# Substitutions in a minibinder against 7,8-dihydroneopterin aldolase

The target was 7,8-dihydroneopterin aldolase from Actinomycetota, an enzyme of folate biosynthesis. Its binding site comprised strand residues, neighbouring loops and one face of a helix. The binder was an 87-residue miniprotein.

Target sequence: MAVTQPSNSDCIQLRGLRVVCVVGVLPEERERAQPLELDIDIYSDLSAAGDSDDLQDTVDYGSVAQTIEEICLEAKVQLLERLAQLVAERLLELDGVSTVEVTVKKIRPPVPSDLNFSAVRVTRHRQRT

Starting binder sequence: MKFFDSLDENFSPEEKWEALLLIYDVMNGKYYGVPPPKKLSDEDVLLKAIEIAKEKKGGKINIDQLIEAARFLGISEESIKKVLKLR

Backbone model:
């Protein structure tokens, strides 16, 4: 039985976040931005916001989207794994966030195979010491 | 600059996205025969993208949005001006 599950399954979801940025190892990928699509799950206890109806008690998903876009534009990484990790690590810095799941998709994968997309999905947990 | 920061109030994010994907697909040789060209000029990319927009999309992809997407993906202003003058 997995014991790494969050104790609270509440989450804020972003689905289909579209970003155009440089990522990949191929020469053409280094020289030209490409279309990506991201899905994000941010695990956080949402009960306080549910009780108060106060924006200050929740995570601002608009600000999250902006942060993700900035990371993608700045990172210019080779691997989707690295980009997903950078996004997850930044979102874990938000107050009240216990776990982040990030999916990054190349919707035009530069391979000869007939694929809709290639993607990585990572899950990162806040460290406890 | 983020791609969606320049949204025109007359066009949806979806229309802008479709224009970007068309330019990107042309840059990668999608609409060429076999073998695809080894290197495409900016003018060739623009002319082909406009052709495909008119032929395959029934004219529904806005040419202004194609030009904005091309600009975002690094197609030169000089090439844009040349292609627009030919129209």
């Amino acid at each position: 039985m997995a014991v790494t599950q969050p104790s609270n399954s509440d989450c804020i979801q972003l689905r289909g976040l579209r970003v155009v940025c440089v990522v990949g190892v191929l020469p053409e990928e280094r020289e030209r931005a490409q279309p990506l699509e991201l899905d994000i799950d941010i695990y956080s206890d949402l009960s306080a916001a549910g009780d108060s109806d106060d924006l200050q008690d929740t995570v601002d998903y608009g600000s999250v989207a902006q942060t993700i876009e900035e990371i993608c534009l700045e990172a210019k990484v080779q691997l989707l794994e690295r980009l997903a990790q950078l996004v997850a690590e930044r979102l874990l810095e938000l107050d009240g966030v216990s776990t982040v799941e990030v999916t990054v998709k190349k919707i035009r994968p530069p391979v000869p195979s007939d694929l809709n997309f290639s993607a990585v999905r990572v899950t990162r947990h806040r460290q406890r010491t | 600059m983020k791609f969606f920061d320049s949204l025109d109030e007359n066009f949806s994010p979806e229309e802008k996205w479709e224009a970007l994907l068309l330019i990107y697909d042309v840059m990668n040789g999608k609409y060429y025969g076999v073998p695809p060209p080894k290197k495409l000029s900016d003018e060739d990319v623009l002319l082909k993208a406009i052709e495909i927009a008119k032929e395959k999309k029934g004219g529904k992809i806005n040419i202004d949005q194609l030009i904005e997407a091309a600009r975002f993906l690094g197609i030169s202003e000089e090439s844009i001006k040349k292609v627009l003058k030919l129209r």

All structures, and all gains, losses and neutral effects on binding, were computed rather than measured.

The target presented nonpolar V20, P35 and I107 among the arginines R18, R32 and R108, with acidic E69 and E70 on the helix. The binder met this surface mainly through helix 1, assisted by its N-terminal loop and helix 3. Each variant was built from, and compared with, the current lead, initially the starting binder.

1. The predicted effect of W17->A/D25->E on binding was a large reduction. Binder W17 had packed against target R18, V20, P35 and I107, while D25 had formed a salt bridge with target R108. The variant could not be placed reliably on the target. Glutamate retained the charge, so removing the broad indole ring seemed the likelier cause, although neither substitution was tested alone.

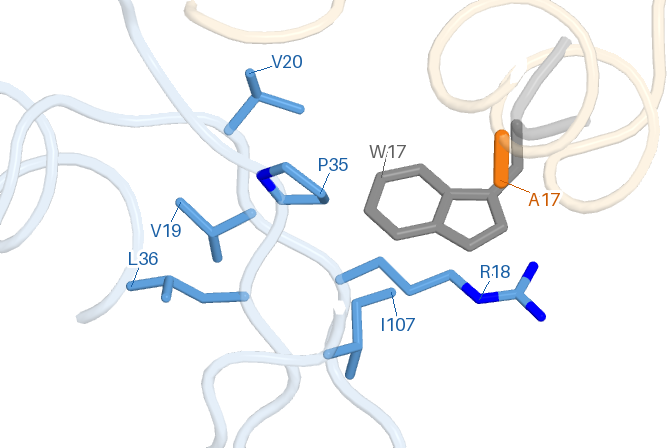
W17->A, overlaid on the lead's pose near target R18, V20, P35 and I107, with the old side chain gray, the new one orange and target residues blue. Each close-up shows one of several predicted models, with close polar atoms joined by dashes; some don't hold up in repeat predictions, and the text doesn't count them.

2. The complex bearing M27->L/K39->D was predicted to be tighter, and this variant became the current lead. Leucine in helix 1 packed against target R32 as methionine had, while loop position 39 had no persistent contact in either form. Binder L73 gained packing and a backbone hydrogen bond with R32. Better seating around this arginine may have explained the gain.

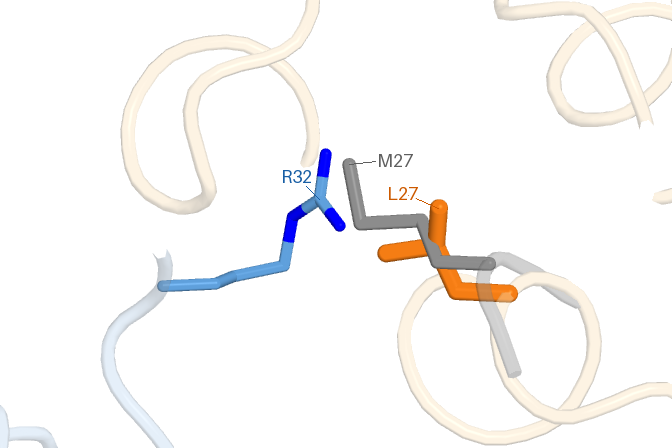
M27->L beside target R32.

3. Introducing W17->F/Y24->W/L27->E sharply lowered predicted affinity and left no dependable model of the complex. All three positions lay in helix 1, and Y24 had rested on target Q34, P35 and R108. Shrinking one ring while enlarging another may have spoiled the fit, and glutamate replaced the nonpolar side chain against target R32.

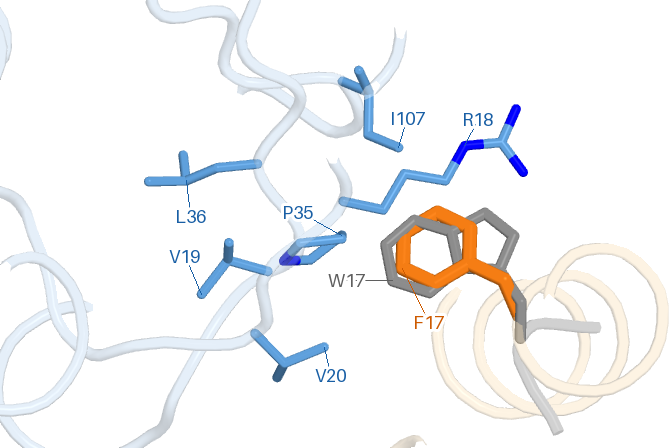
W17->F near target R18, V20, P35 and I107.

4. With L20->W/Y24->F, the binder was predicted to bind far more loosely, and its position on the target became uncertain. Binder L20 had packed on target V20 and P35, one helical turn from Y24. Tryptophan added considerable bulk whereas phenylalanine removed only a hydroxyl, making crowding at position 20 a plausible explanation.

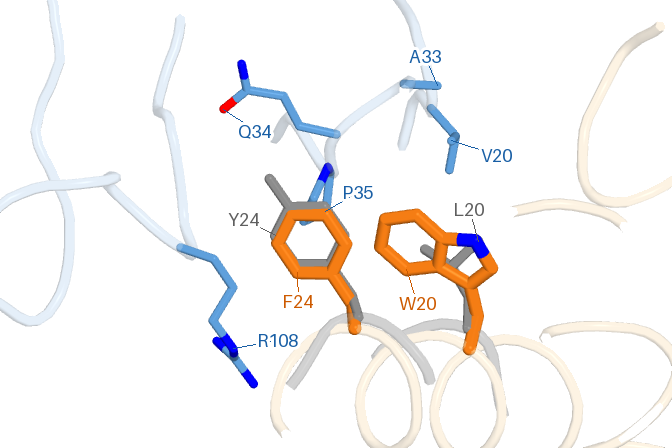
L20->W/Y24->F near target V20, A33, Q34, P35 and R108.

5. The computed effect of D25->E/L27->E/L73->Y was a large loss of binding, with no trustworthy pose. Binder D25 had paired with target R108, and both leucines had packed on target R32. Acidic groups might seem suited to arginines, but an arginine also offers an aliphatic stem for packing. Disturbing that packing, or the salt-bridge geometry, could have been responsible.

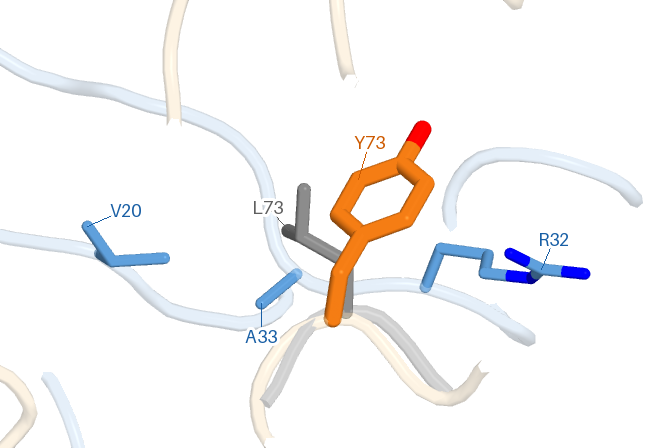
L73->Y near target V20, R32 and A33.

6. The complex carrying E14->H/F72->Y was predicted to be tighter, and both substitutions entered the current lead. In helix 1, histidine replaced a salt bridge to target R18 with a hydrogen bond. In helix 3, tyrosine preserved the aromatic packing on target V20, and binder K2 additionally reached target E70. The R18 salt bridge thus appeared dispensable, though neither substitution could be credited separately.

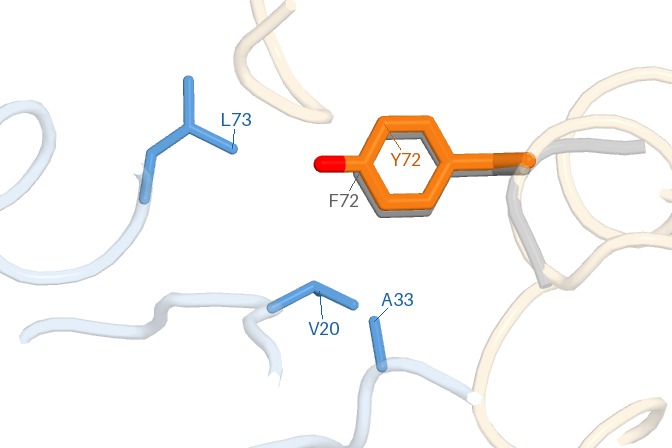
F72->Y near target V20, A33 and L73.

7. Introducing F3->Y/F4->K/L73->F greatly reduced predicted affinity. Binder F73 spread over target V20, R32 and A33, but the N-terminal loop disengaged: position 3 left target V20, position 4 left R18, and K2 lost E69 and E70. Lysine was a poor electrostatic partner for R18, and the loop's release probably outweighed the added packing.

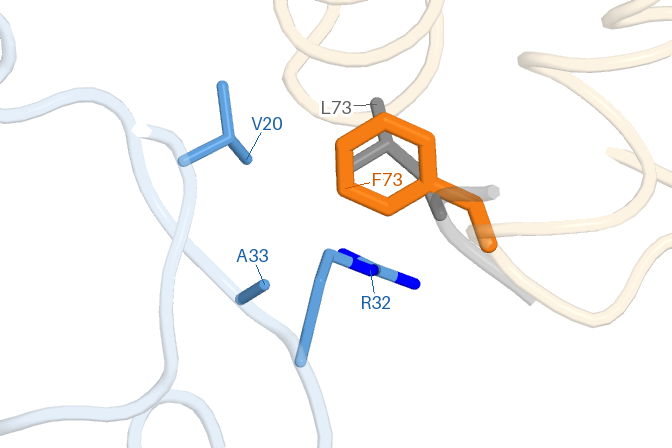
L73->F near target V20, R32 and A33.

8. The W17->D/G74->E variant was modelled as a much looser binder, with no credible docking arrangement. Loop residue G74 had only grazed target R32, whereas W17 had covered target R18, V20, P35 and I107. A short, charged aspartate could hardly reproduce that largely nonpolar packing, which suggested position 17 as the main problem.

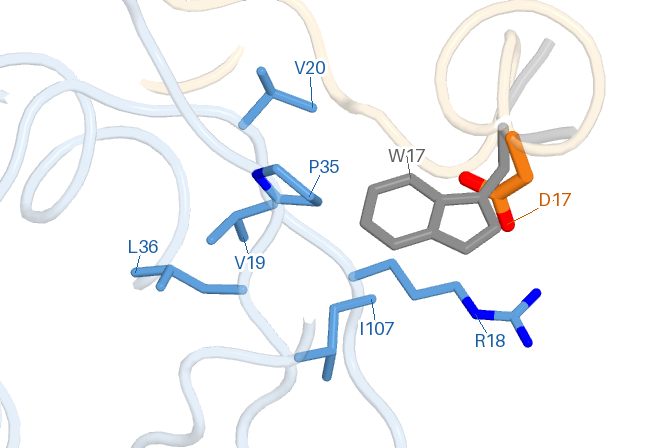
W17->D, overlaid on the lead's pose near target R18, V20, P35 and I107.

9. For F3->E/L27->F, the predicted effect was a steep reduction in binding. Binder F27 still packed on target R32, and binder D42 gained a salt bridge to it. However, E3 no longer touched target V20, and K2 again lost target E69 and E70. Replacing a hydrophobic ring with a charge may have unseated the loop.

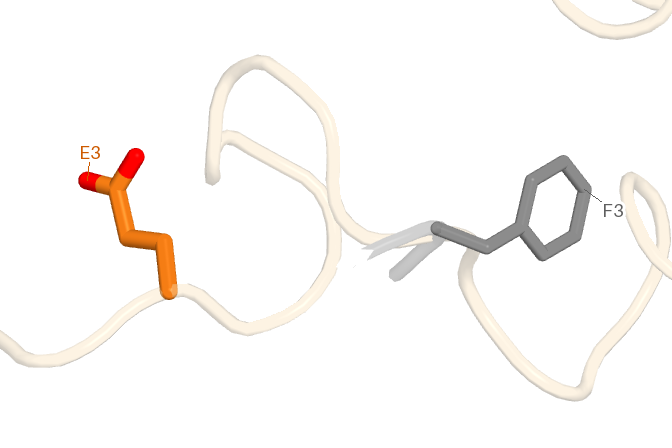
F3->E, with the previous binder overlaid on the new pose and no target residue near enough to draw.

10. The complex with L20->I/Y72->F was expected to be far looser. Both new side chains still packed on target V20, and only the contact between binder K2 and target E70 disappeared. These contacts did not explain so large a loss. Isoleucine's β-branch may have fitted helix 1 less well, and reversing F72->Y may also have contributed.

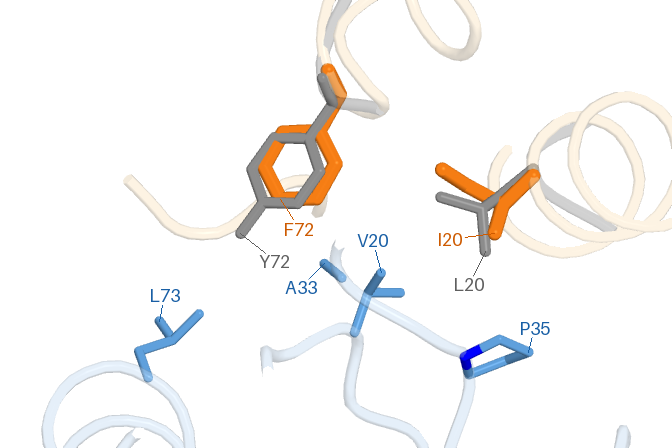
L20->I/Y72->F near target V20, A33, P35 and L73.

11. Introducing L20->Y/G74->W lowered computed affinity greatly. Binder Y20 kept target V20, added P35 and hydrogen-bonded to the A33 backbone. W74 packed on target V22, E31 and R32, and binder D42 paired with R32. Yet binder D25 lost its packing on target R108, and binder L73 its packing on R32. The bulky rings may have made new contacts by displacing more useful ones.

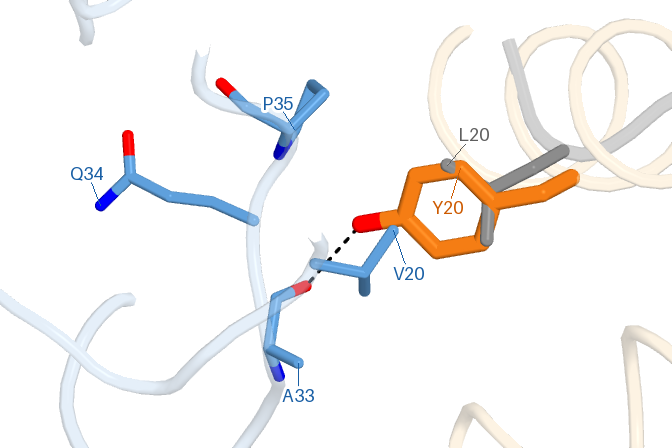
L20->Y near target V20, A33, Q34 and P35.

12. With K2->S/K57->Y/Q65->A, the binder was predicted to bind about as tightly as the current lead, which was retained. Serine gave up lysine's packing on target E69 and E70 and its salt bridge to E69, merely brushing target L73. Positions 57 and 65, in helices 2 and 3, made no lasting contact. The K2 salt bridge therefore seemed inessential, and its loss alone was unlikely to explain variants 7 and 9.

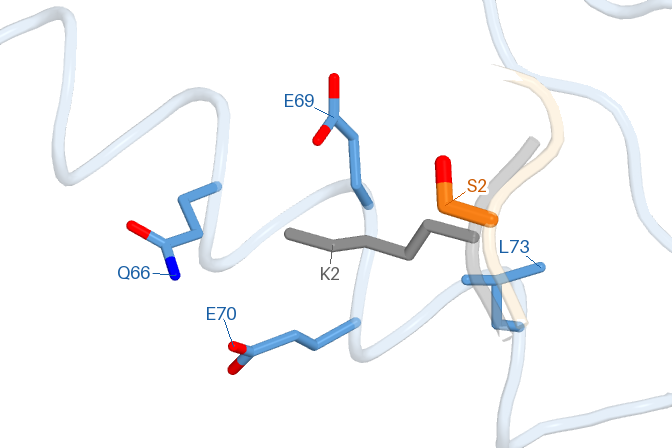
K2->S near target Q66, E69, E70 and L73.

13. The predicted effect of Y24->F/P36->A/Q65->A was an improvement, and this variant became the current lead. F24 kept target Q34, P35 and R108 and added R32, while positions 36 and 65 remained without steady contacts. Binder L21 gained packing on target I107 and R108, and N28 hydrogen-bonded to the R108 backbone. Meanwhile, K2 lost target E70, and binder L73 lost its hydrogen bond to R32. Removing the hydroxyl may have let helix 1 settle closer, although P36->A could also have mattered. Phenylalanine's acceptability here further implicated L20->W in variant 4.

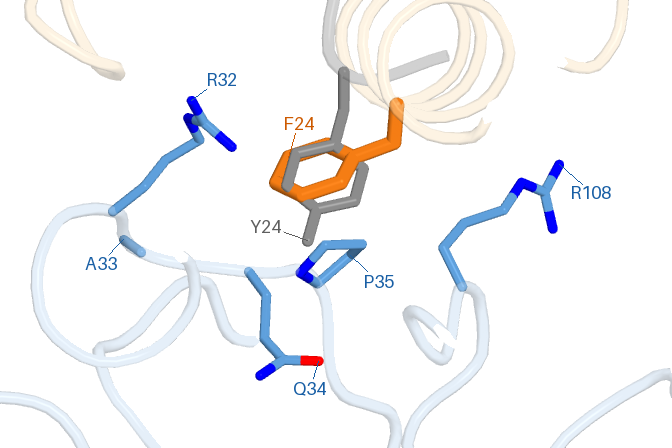
Y24->F near target R32, Q34, P35 and R108.

14. The complex bearing K2->H/D25->W was predicted to be much looser. Both new residues still packed, on target E69 and R108 respectively, but neither formed a salt bridge. New contacts from binder L21, N28 and K30 to target R108, P110 and V111 did not compensate. Because K2 had been replaceable in variant 12, losing the aspartate opposite R108 was the likelier cause.

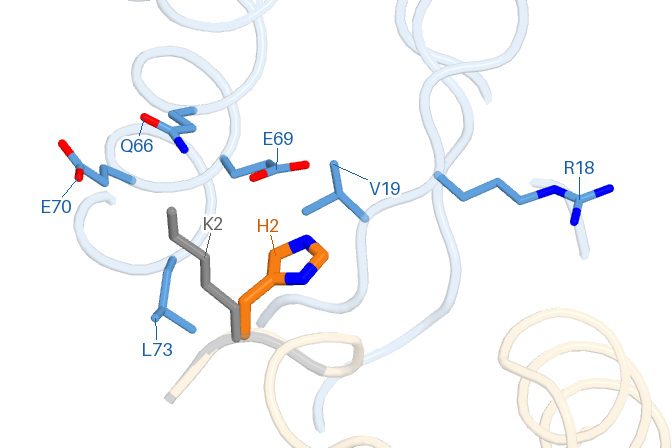
K2->H near target R18, E69, E70 and L73.

15. Introducing F3->M/L21->P cut predicted affinity severely. P21 kept target R108 but lost P35 and I107, and proline, lacking an amide hydrogen, probably distorted helix 1. Binder W17 traded target I107 for V19. The N-terminal loop also rearranged: M3 moved to target E69 and L73, F4 shifted from target R18 to V20, and K2 lost its salt bridge.

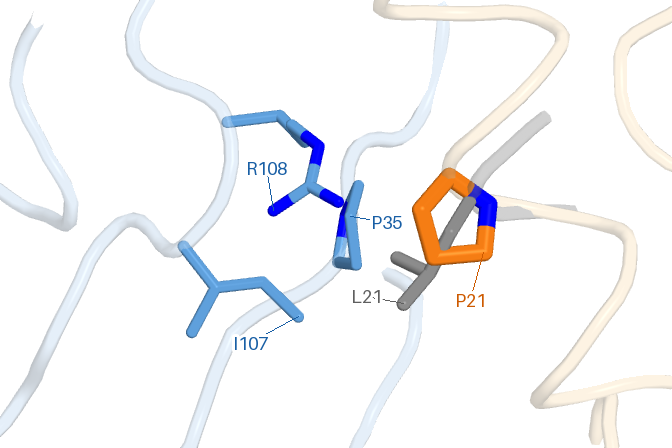
L21->P near target P35, I107 and R108.

16. The F3->Y/D25->Y/N28->D variant was a far looser binder by prediction. Y3 stayed on target V20, and binder L73 regained its hydrogen bond to target R32. Y25 scarcely reached target R108, while D28 took over the salt bridge at the expense of asparagine's hydrogen bond to the R108 backbone. Moving the charge one helical turn apparently could not replace the original arrangement.

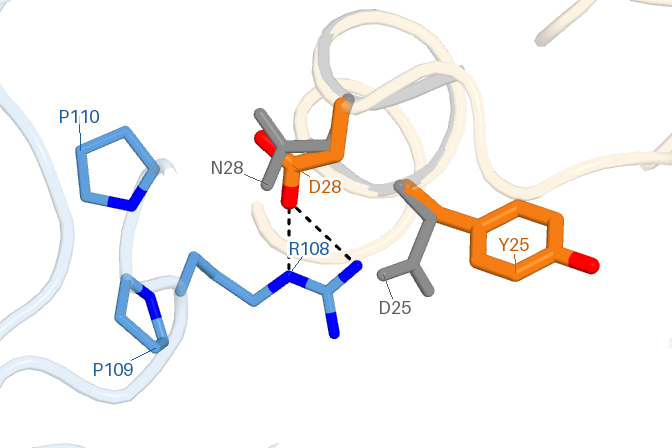
D25->Y/N28->D near target R108, P109 and P110.

17. The computed effect of F3->V/W17->Y/L21->Q was a large reduction in binding, and no convincing pose emerged. These binder positions had together covered target V20, P35 and I107. Each replacement was smaller or more polar, so the hydrophobic centre of the interface was probably weakened from several sides.

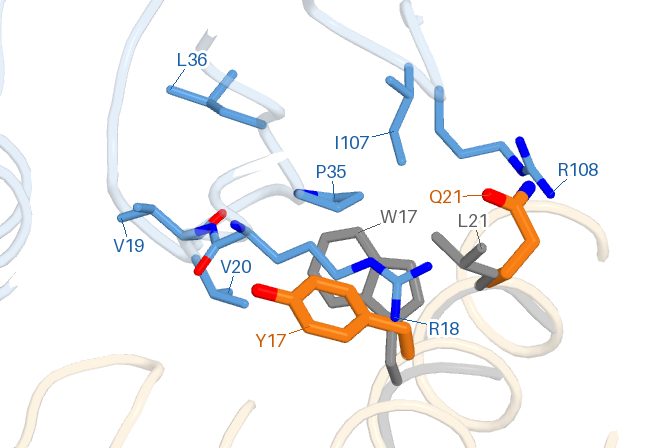
W17->Y/L21->Q, overlaid on the lead's pose near target R18, V20, P35, I107 and R108.

18. The complex with L27->F/I50->V was predicted to be about as tight as before, so the current lead stood. F27 packed on target R32, which gained a salt bridge from binder D42 and a backbone hydrogen bond from binder L73 but lost contact with F24. Position 50, in helix 2, had no stable contact. This tolerance of F27 pointed to F3->E as the liability in variant 9.

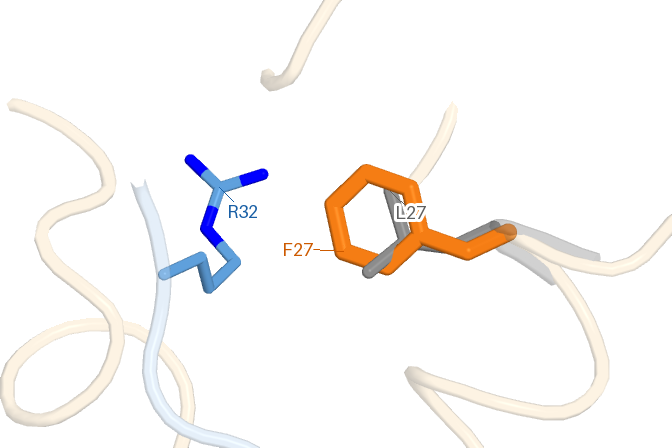
L27->F beside target R32.

Variant 13 was the best design overall, with a confidently modelled interface and far better predicted binding than the starting binder. It carried E14->H/Y24->F/M27->L/P36->A/K39->D/Q65->A/F72->Y.

Final binder sequence: MKFFDSLDENFSPHEKWEALLLIFDVLNGKYYGVPAPKDLSDEDVLLKAIEIAKEKKGGKINIDALIEAARYLGISEESIKKVLKLR

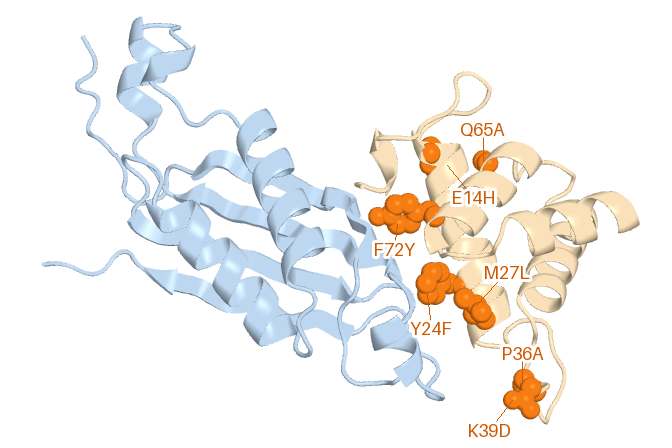
The final complex, with the target pale blue, the binder pale orange and side chains that differ from the start shown as orange spheres.

Since substitutions were always combined, preferences at individual positions remained inferences. The predictions favored a hydrophobic face over target V20, P35 and I107, built from binder W17, L20, L21 and F24 and flanked by aromatic F3, F4 and Y72. At target R108, they favored the short acidic D25 together with a neutral hydrogen-bonding N28. At target R32, they favored nonpolar packing, from leucine or phenylalanine at binder position 27 and leucine at 73. Salt bridges from binder positions 2 and 14 appeared optional.

The predictions disfavored variants that replaced W17, put bulky or β-branched residues at 20, placed proline or glutamine at 21, exchanged D25 for an aromatic ring, or introduced charge at 3, 4 or 27. Additional contacts were of little predicted value when they came at the expense of the established packing.